Biochemist: The target is PSF1, a probable subunit of the GINS DNA replication complex in Dictyostelium discoideum: MFTKTAIELIKELRGTDSIPHYNDTSIKATIDEMIALYEDLIKTITEHKEQKKEPFYLQHAITFHNSINRDKRCILAYLNERLNRIKEYRWSSGQSLLPDQLKERLSQNEIQFFSEYDKILTEYNSKVGLDLTIDPQPPKELYIEVRVIKELGEVVLNSGCTVNLNLNTTHFLKRSDITNLVKNGSLEHII

The starting design is an antibody Fv, numbered sequentially along each chain: VH: QVQLVQSGAEVKKPGASVKVSCKAFGYTFTGYYMHWVRQAPGQGLEWVGWIYPNSGGTKYAQKFQGRVTMTRDTSISTAYMELSRLRSDDTAVYYCARLGDSYRSSGFYFDYWGQGTMVTVSS VL: DIQMTQSPSSVSASVGDRVTIACRASQSISNYLNWYQQRPGKAPQLLIYAAYTLQSGVPSRFSGSGSGTDFTLTINSLQPEDFATYYCQQYYSTPYTFGGGTKLEIK

How does it sit?

Structural biologist: The structures and outcomes here are all computed, so treat them as plausible estimates rather than measurements. Heavy-chain CDR3 lays Tyr103 against the target's Asp17–Ile19 loop and helical Arg85 and Glu88, while heavy-chain Asp101 and Arg104 form salt bridges nearby. Light-chain CDR1 and CDR3 follow the target from Ser93 to Gln101, and heavy-chain Lys59 pairs with target Glu104.

Biochemist: What does the first round, light-chain Tyr52Ser + Thr53Phe, do?

Structural biologist: It slightly underperforms the start in silico. Neither CDR2 position had a steady contact. Now light-chain Ser52 hydrogen-bonds to target His171, and light-chain Phe53 rests on target Cys161, Val163 and Leu173. Some packing against target Ser92, Gln95 and Leu97 disappears, so reaching the new hydrophobic patch may compromise the original site.

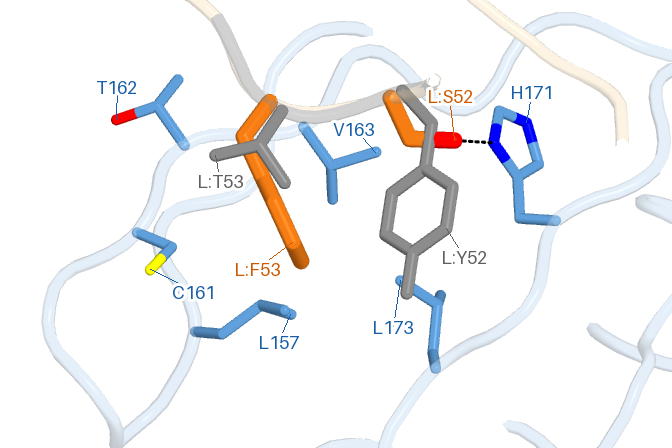
Light-chain Tyr52Ser + Thr53Phe near target Cys161, Val163, His171 and Leu173, with old side chains gray, new ones orange and target residues blue. Throughout, dashed lines are the polar contacts of just the one model drawn; the text goes by what most predictions agree on, which may be fewer bonds.

Biochemist: And heavy-chain Ser105Glu + light-chain Tyr52Ser + Thr53Ser?

Structural biologist: That probably underperforms the start, which stays. The glutamate only grazes target Ser92, as serine did, and both light-chain positions remain without steady contacts. Heavy-chain Tyr52 gains packing against target His21, so the contacts don't explain a decline.

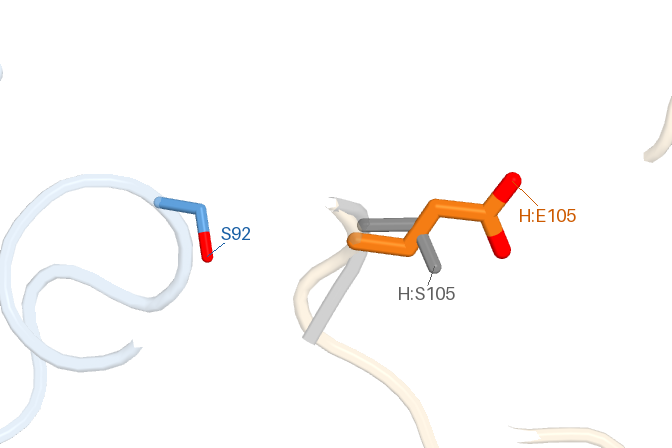
Heavy-chain Ser105Glu beside target Ser92.

Biochemist: What about heavy-chain Ser105Asn + light-chain Tyr52Ser + Thr53Ser?

Structural biologist: It slightly outperforms the start in silico and becomes the best design so far. Asparagine likewise just brushes target Ser92, and the light-chain serines find no steady partner. Only heavy-chain position 105 differs from the previous round, suggesting that a neutral amide suits it better than an acid, though no contact shows why.

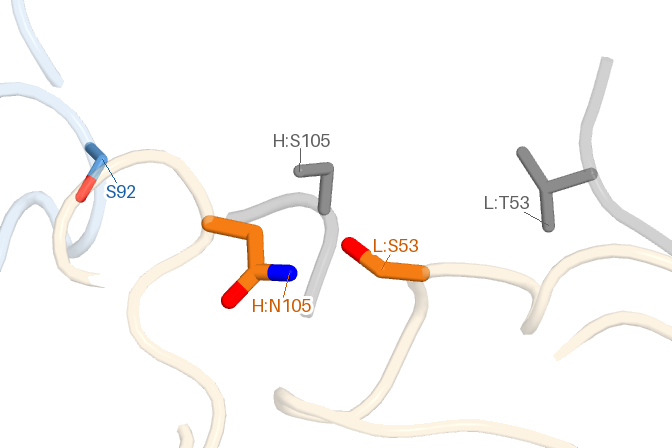
Heavy-chain Ser105Asn + light-chain Thr53Ser, with target Ser92.

Biochemist: From there, heavy-chain Leu99Glu + Asn105Ser?

Structural biologist: The pair underperforms by a wide margin. Heavy-chain Leu99 lay against target Gln101; glutamate instead forms a salt bridge with target Arg105. Heavy-chain Asp101 loses its own bridge to that arginine, so the acids may compete. New contacts with target Thr16 apparently don't compensate. The restored serine still skims target Ser92 and could share the blame.

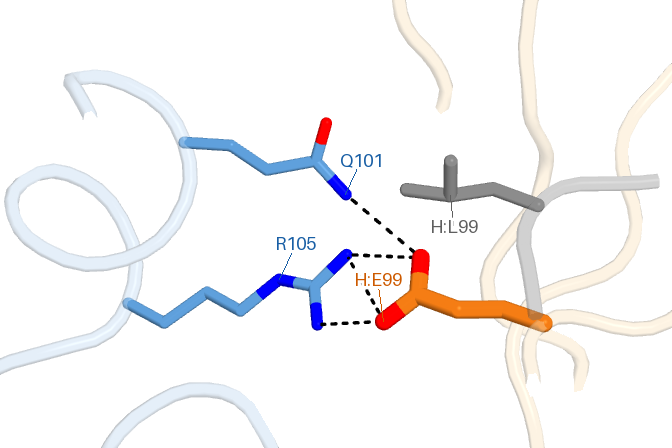
Heavy-chain Leu99Glu with target Gln101 and Arg105.

Biochemist: How does heavy-chain Asn105Ser + light-chain Ser30Tyr fare?

Structural biologist: In silico, it slightly underperforms the best design so far. Light-chain Ser30 both touched and hydrogen-bonded to target Gln95. Tyrosine keeps the packing, drops the bond and reaches target Leu97, which light-chain Tyr32 lets go. That looks like an exchange with little gain, and the heavy-chain reversion may also matter.

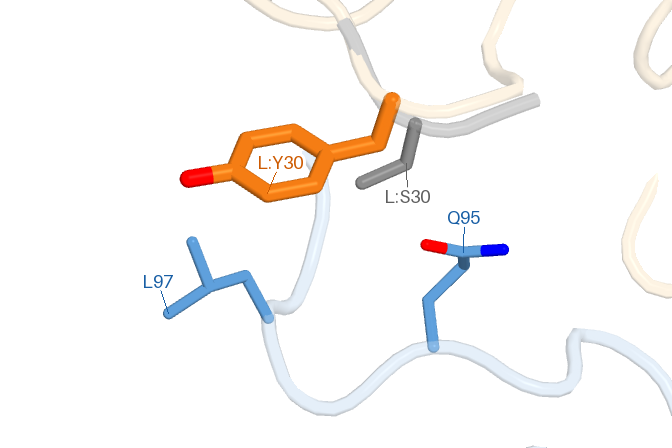
Light-chain Ser30Tyr with target Gln95 and Leu97.

Biochemist: And heavy-chain Asn105Ser + light-chain Ser30Asp?

Structural biologist: This plainly underperforms. Aspartate touches target Gln95 without serine's hydrogen bond, and light-chain Tyr32 again leaves target Leu97, this time with no substitute. The reversion is common to both rounds, so aspartate appears less suitable than tyrosine, perhaps because a charge sits poorly near leucine.

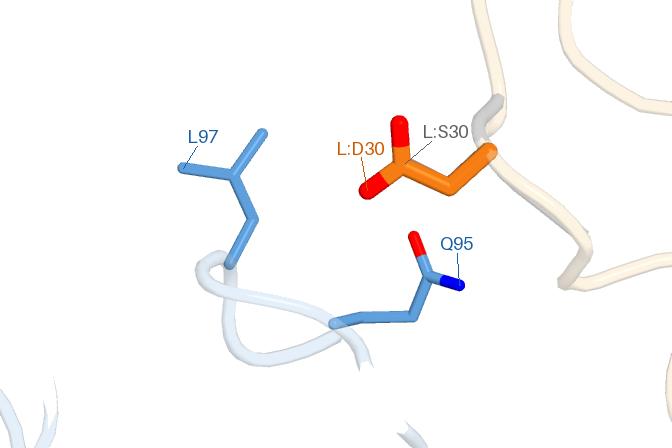
Light-chain Ser30Asp with target Gln95 and Leu97.

Biochemist: What happens with heavy-chain His35Gln + Leu99Trp?

Structural biologist: It underperforms slightly and is dropped. Tryptophan leans on target Gln101 as leucine did, while glutamine loses histidine's faint contact there. Heavy-chain Tyr33 gains hydrogen bonds to target His21 and Gln101 but leaves Arg105, and light-chain Ser93 loses its bond to target Asp100. The bulkier ring may displace its neighbors, though neither replacement is isolated.

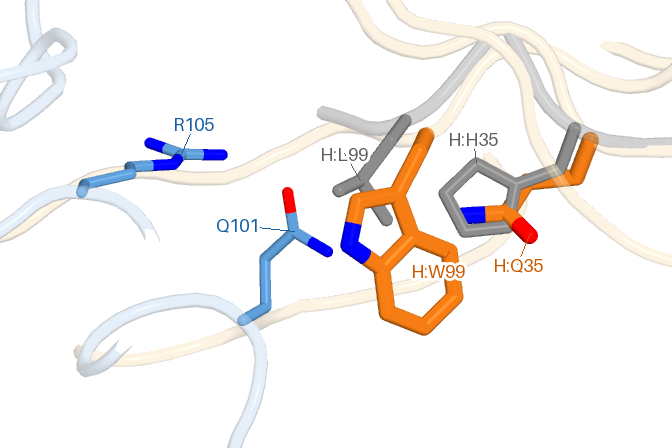
Heavy-chain His35Gln + Leu99Trp near target Gln101 and Arg105.

Biochemist: Heavy-chain Tyr52His + Asn105Ser?

Structural biologist: That underperforms heavily in silico. Histidine meets target His21 just as tyrosine did, the serine has no steady contact with target Ser92, and the antibody shifts its pose. The local contacts don't account for so large a drop.

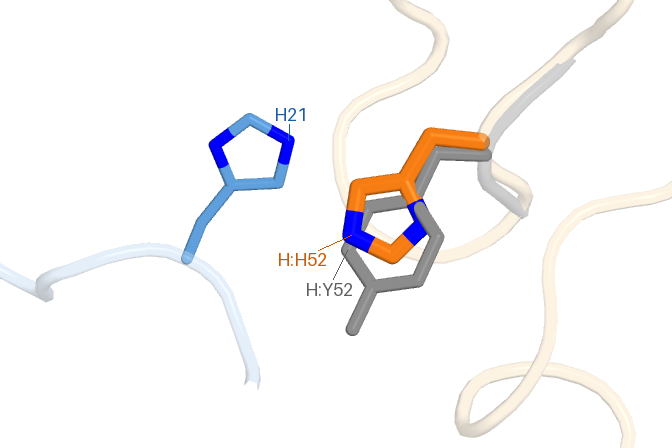
Heavy-chain Tyr52His beside target His21.

Biochemist: What of heavy-chain Gly100Val + light-chain Thr94Tyr?

Structural biologist: It outperforms the best design so far, and both replacements carry forward. Light-chain Thr94 hydrogen-bonded to target Asp100 through both backbone and side chain. Tyrosine keeps the backbone bond, spreads its ring across the target helix at Asp100, Gln101 and Glu104, and hydrogen-bonds to Glu104. That reach plausibly outweighs losses such as heavy-chain Phe108 leaving target Tyr89. Valine, like glycine, has no steady contact, but it might stiffen the loop, so the credit can't be divided.

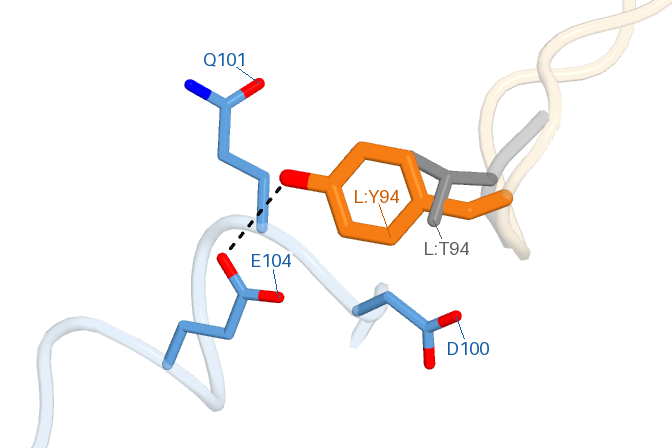
Light-chain Thr94Tyr with target Asp100, Gln101 and Glu104.

Biochemist: On that design, light-chain Ser30Leu?

Structural biologist: It comes out about level in silico. Leucine gives up the hydrogen bond to target Gln95 but lies against both Gln95 and Leu97. Added hydrophobic contact may offset the lost polar one. Serine stays.

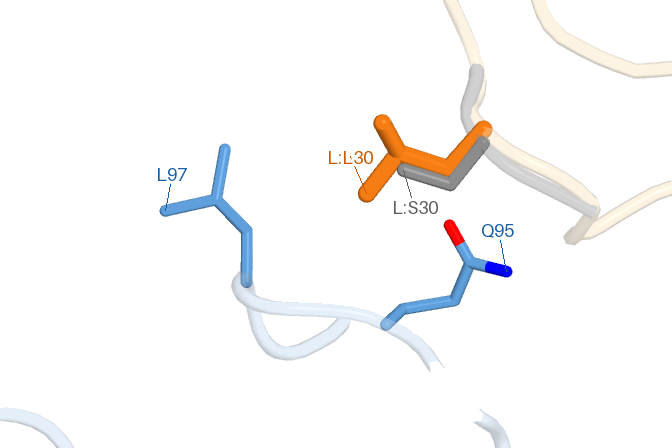
Light-chain Ser30Leu with target Gln95 and Leu97.

Biochemist: And heavy-chain Ser106Ala + light-chain Ser30Gly?

Structural biologist: Roughly a tie, so neither is kept. Alanine still nestles against target Tyr89, Ser92 and Ser93, though the backbone bond to Ser92 goes. Glycine loses serine's bond to target Gln95 and scarcely reaches it. The pose shifts, yet neither hydroxyl seems essential.

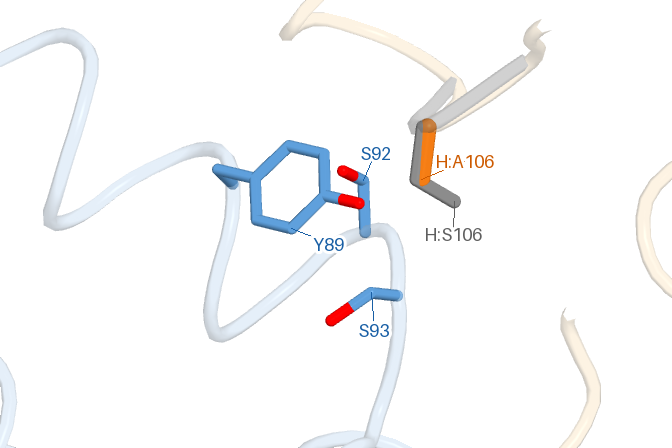
Heavy-chain Ser106Ala with target Tyr89, Ser92 and Ser93.

Biochemist: What does light-chain Ala50Lys do?

Structural biologist: It about matches the best design so far and isn't adopted. Alanine had no steady contact, whereas lysine reaches the backbone of target Ser92, and heavy-chain Arg104 and Ser106 add hydrogen bonds in that area. The cost of stripping water from these polar groups may cancel the gain.

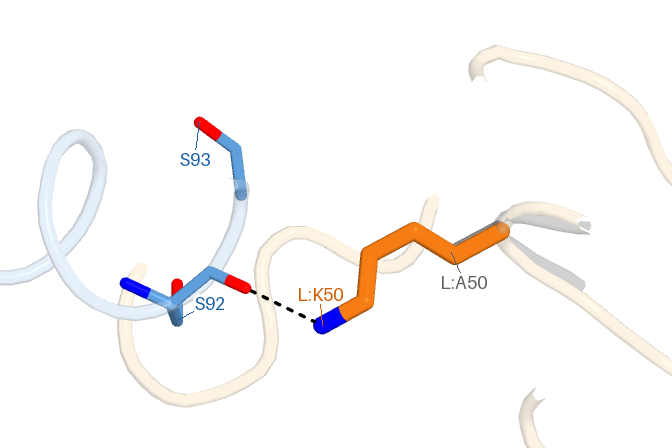
Light-chain Ala50Lys near target Ser92 and Ser93.

Biochemist: And heavy-chain Leu99Gln + light-chain Ala50Arg?

Structural biologist: This narrowly outperforms in silico and becomes the best design so far. Heavy-chain Leu99 was by now only brushing target Gln101 and Arg105. Glutamine hydrogen-bonds to Gln101 without adding a charge, although light-chain Tyr96 loses its bond there. The new arginine grazes target Ser92 and Ser93, where alanine had no steady contact, and heavy-chain Ser106 gains bonds to both. Either replacement could be responsible.

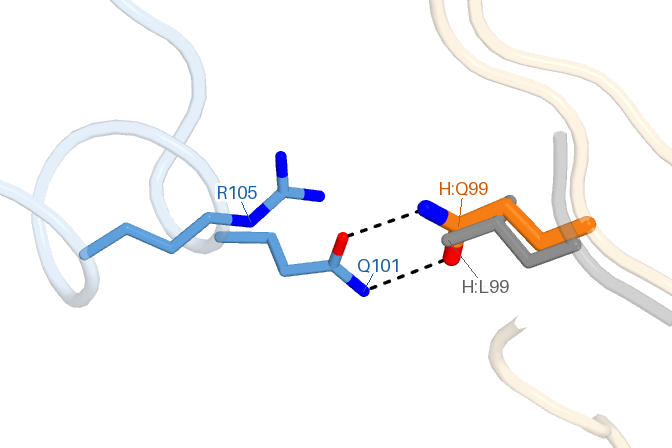
Heavy-chain Leu99Gln with target Gln101 and Arg105.

Biochemist: How does light-chain Ser30Tyr do alone on that design?

Structural biologist: The result is essentially unchanged, and serine stays. Here serine only rests against target Gln95, so it has no hydrogen bond to lose. Tyrosine again picks up target Leu97 as light-chain Tyr32 releases it, which may be an even trade.

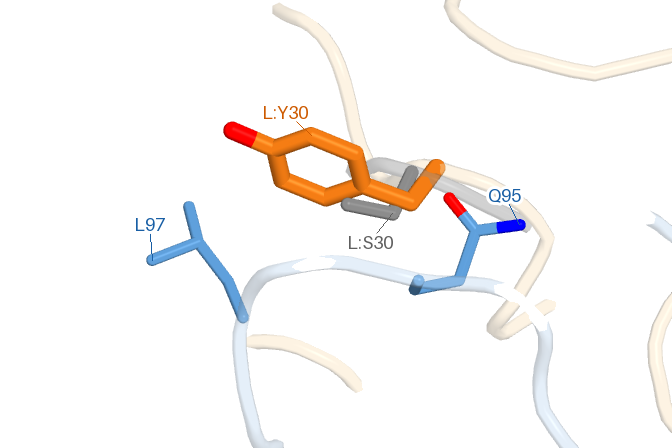
Light-chain Ser30Tyr beside target Gln95 and Leu97.

Biochemist: Which design is best overall?

Structural biologist: The one carrying heavy-chain Leu99Gln + Gly100Val + Ser105Asn and light-chain Ala50Arg + Tyr52Ser + Thr53Ser + Thr94Tyr. It far outperforms the start in silico, and its interface is predicted with confidence. Its sequence is: VH: QVQLVQSGAEVKKPGASVKVSCKAFGYTFTGYYMHWVRQAPGQGLEWVGWIYPNSGGTKYAQKFQGRVTMTRDTSISTAYMELSRLRSDDTAVYYCARQVDSYRNSGFYFDYWGQGTMVTVSS VL: DIQMTQSPSSVSASVGDRVTIACRASQSISNYLNWYQQRPGKAPQLLIYRASSLQSGVPSRFSGSGSGTDFTLTINSLQPEDFATYYCQQYYSYPYTFGGGTKLEIK

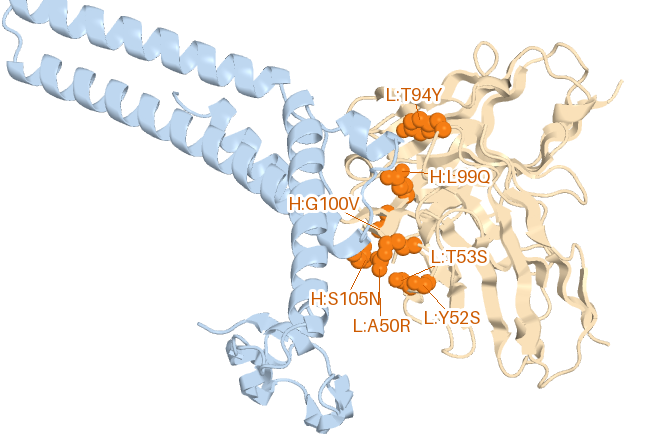
The whole final complex, with the target pale blue, the binder pale orange and side chains that differ from the start as orange spheres.

Biochemist: So what does this target want from a binder?

Structural biologist: The predictions favor aromatic packing flanked by complementary charges. Heavy-chain Tyr103 covers the target's Asp17 loop, heavy-chain Tyr33 meets target Gln101 and Arg105, and light-chain Tyr32 and Tyr92 line the target loop around Leu97. Heavy-chain Lys59, Asp101 and Arg104 pair with target Glu104, Arg105 and Asp17, respectively. None of these binder residues is varied, so their importance is inferred from contacts.

Among the replacements, the predictions favor a tyrosine at light-chain 94 to span the target helix, and neutral amides at heavy-chain 99 and 105, though each arrives with other changes. Light-chain 30 tolerates uncharged side chains of very different sizes, and heavy-chain 106 accepts serine or alanine.

They disfavor designs with acids at heavy-chain 99, light-chain 30 and probably heavy-chain 105, or with histidine at heavy-chain 52. Designs with bulky rings at heavy-chain 99 or light-chain 53 fall slightly behind. Weigh each new contact against those it displaces, because adding one doesn't reliably improve predicted binding.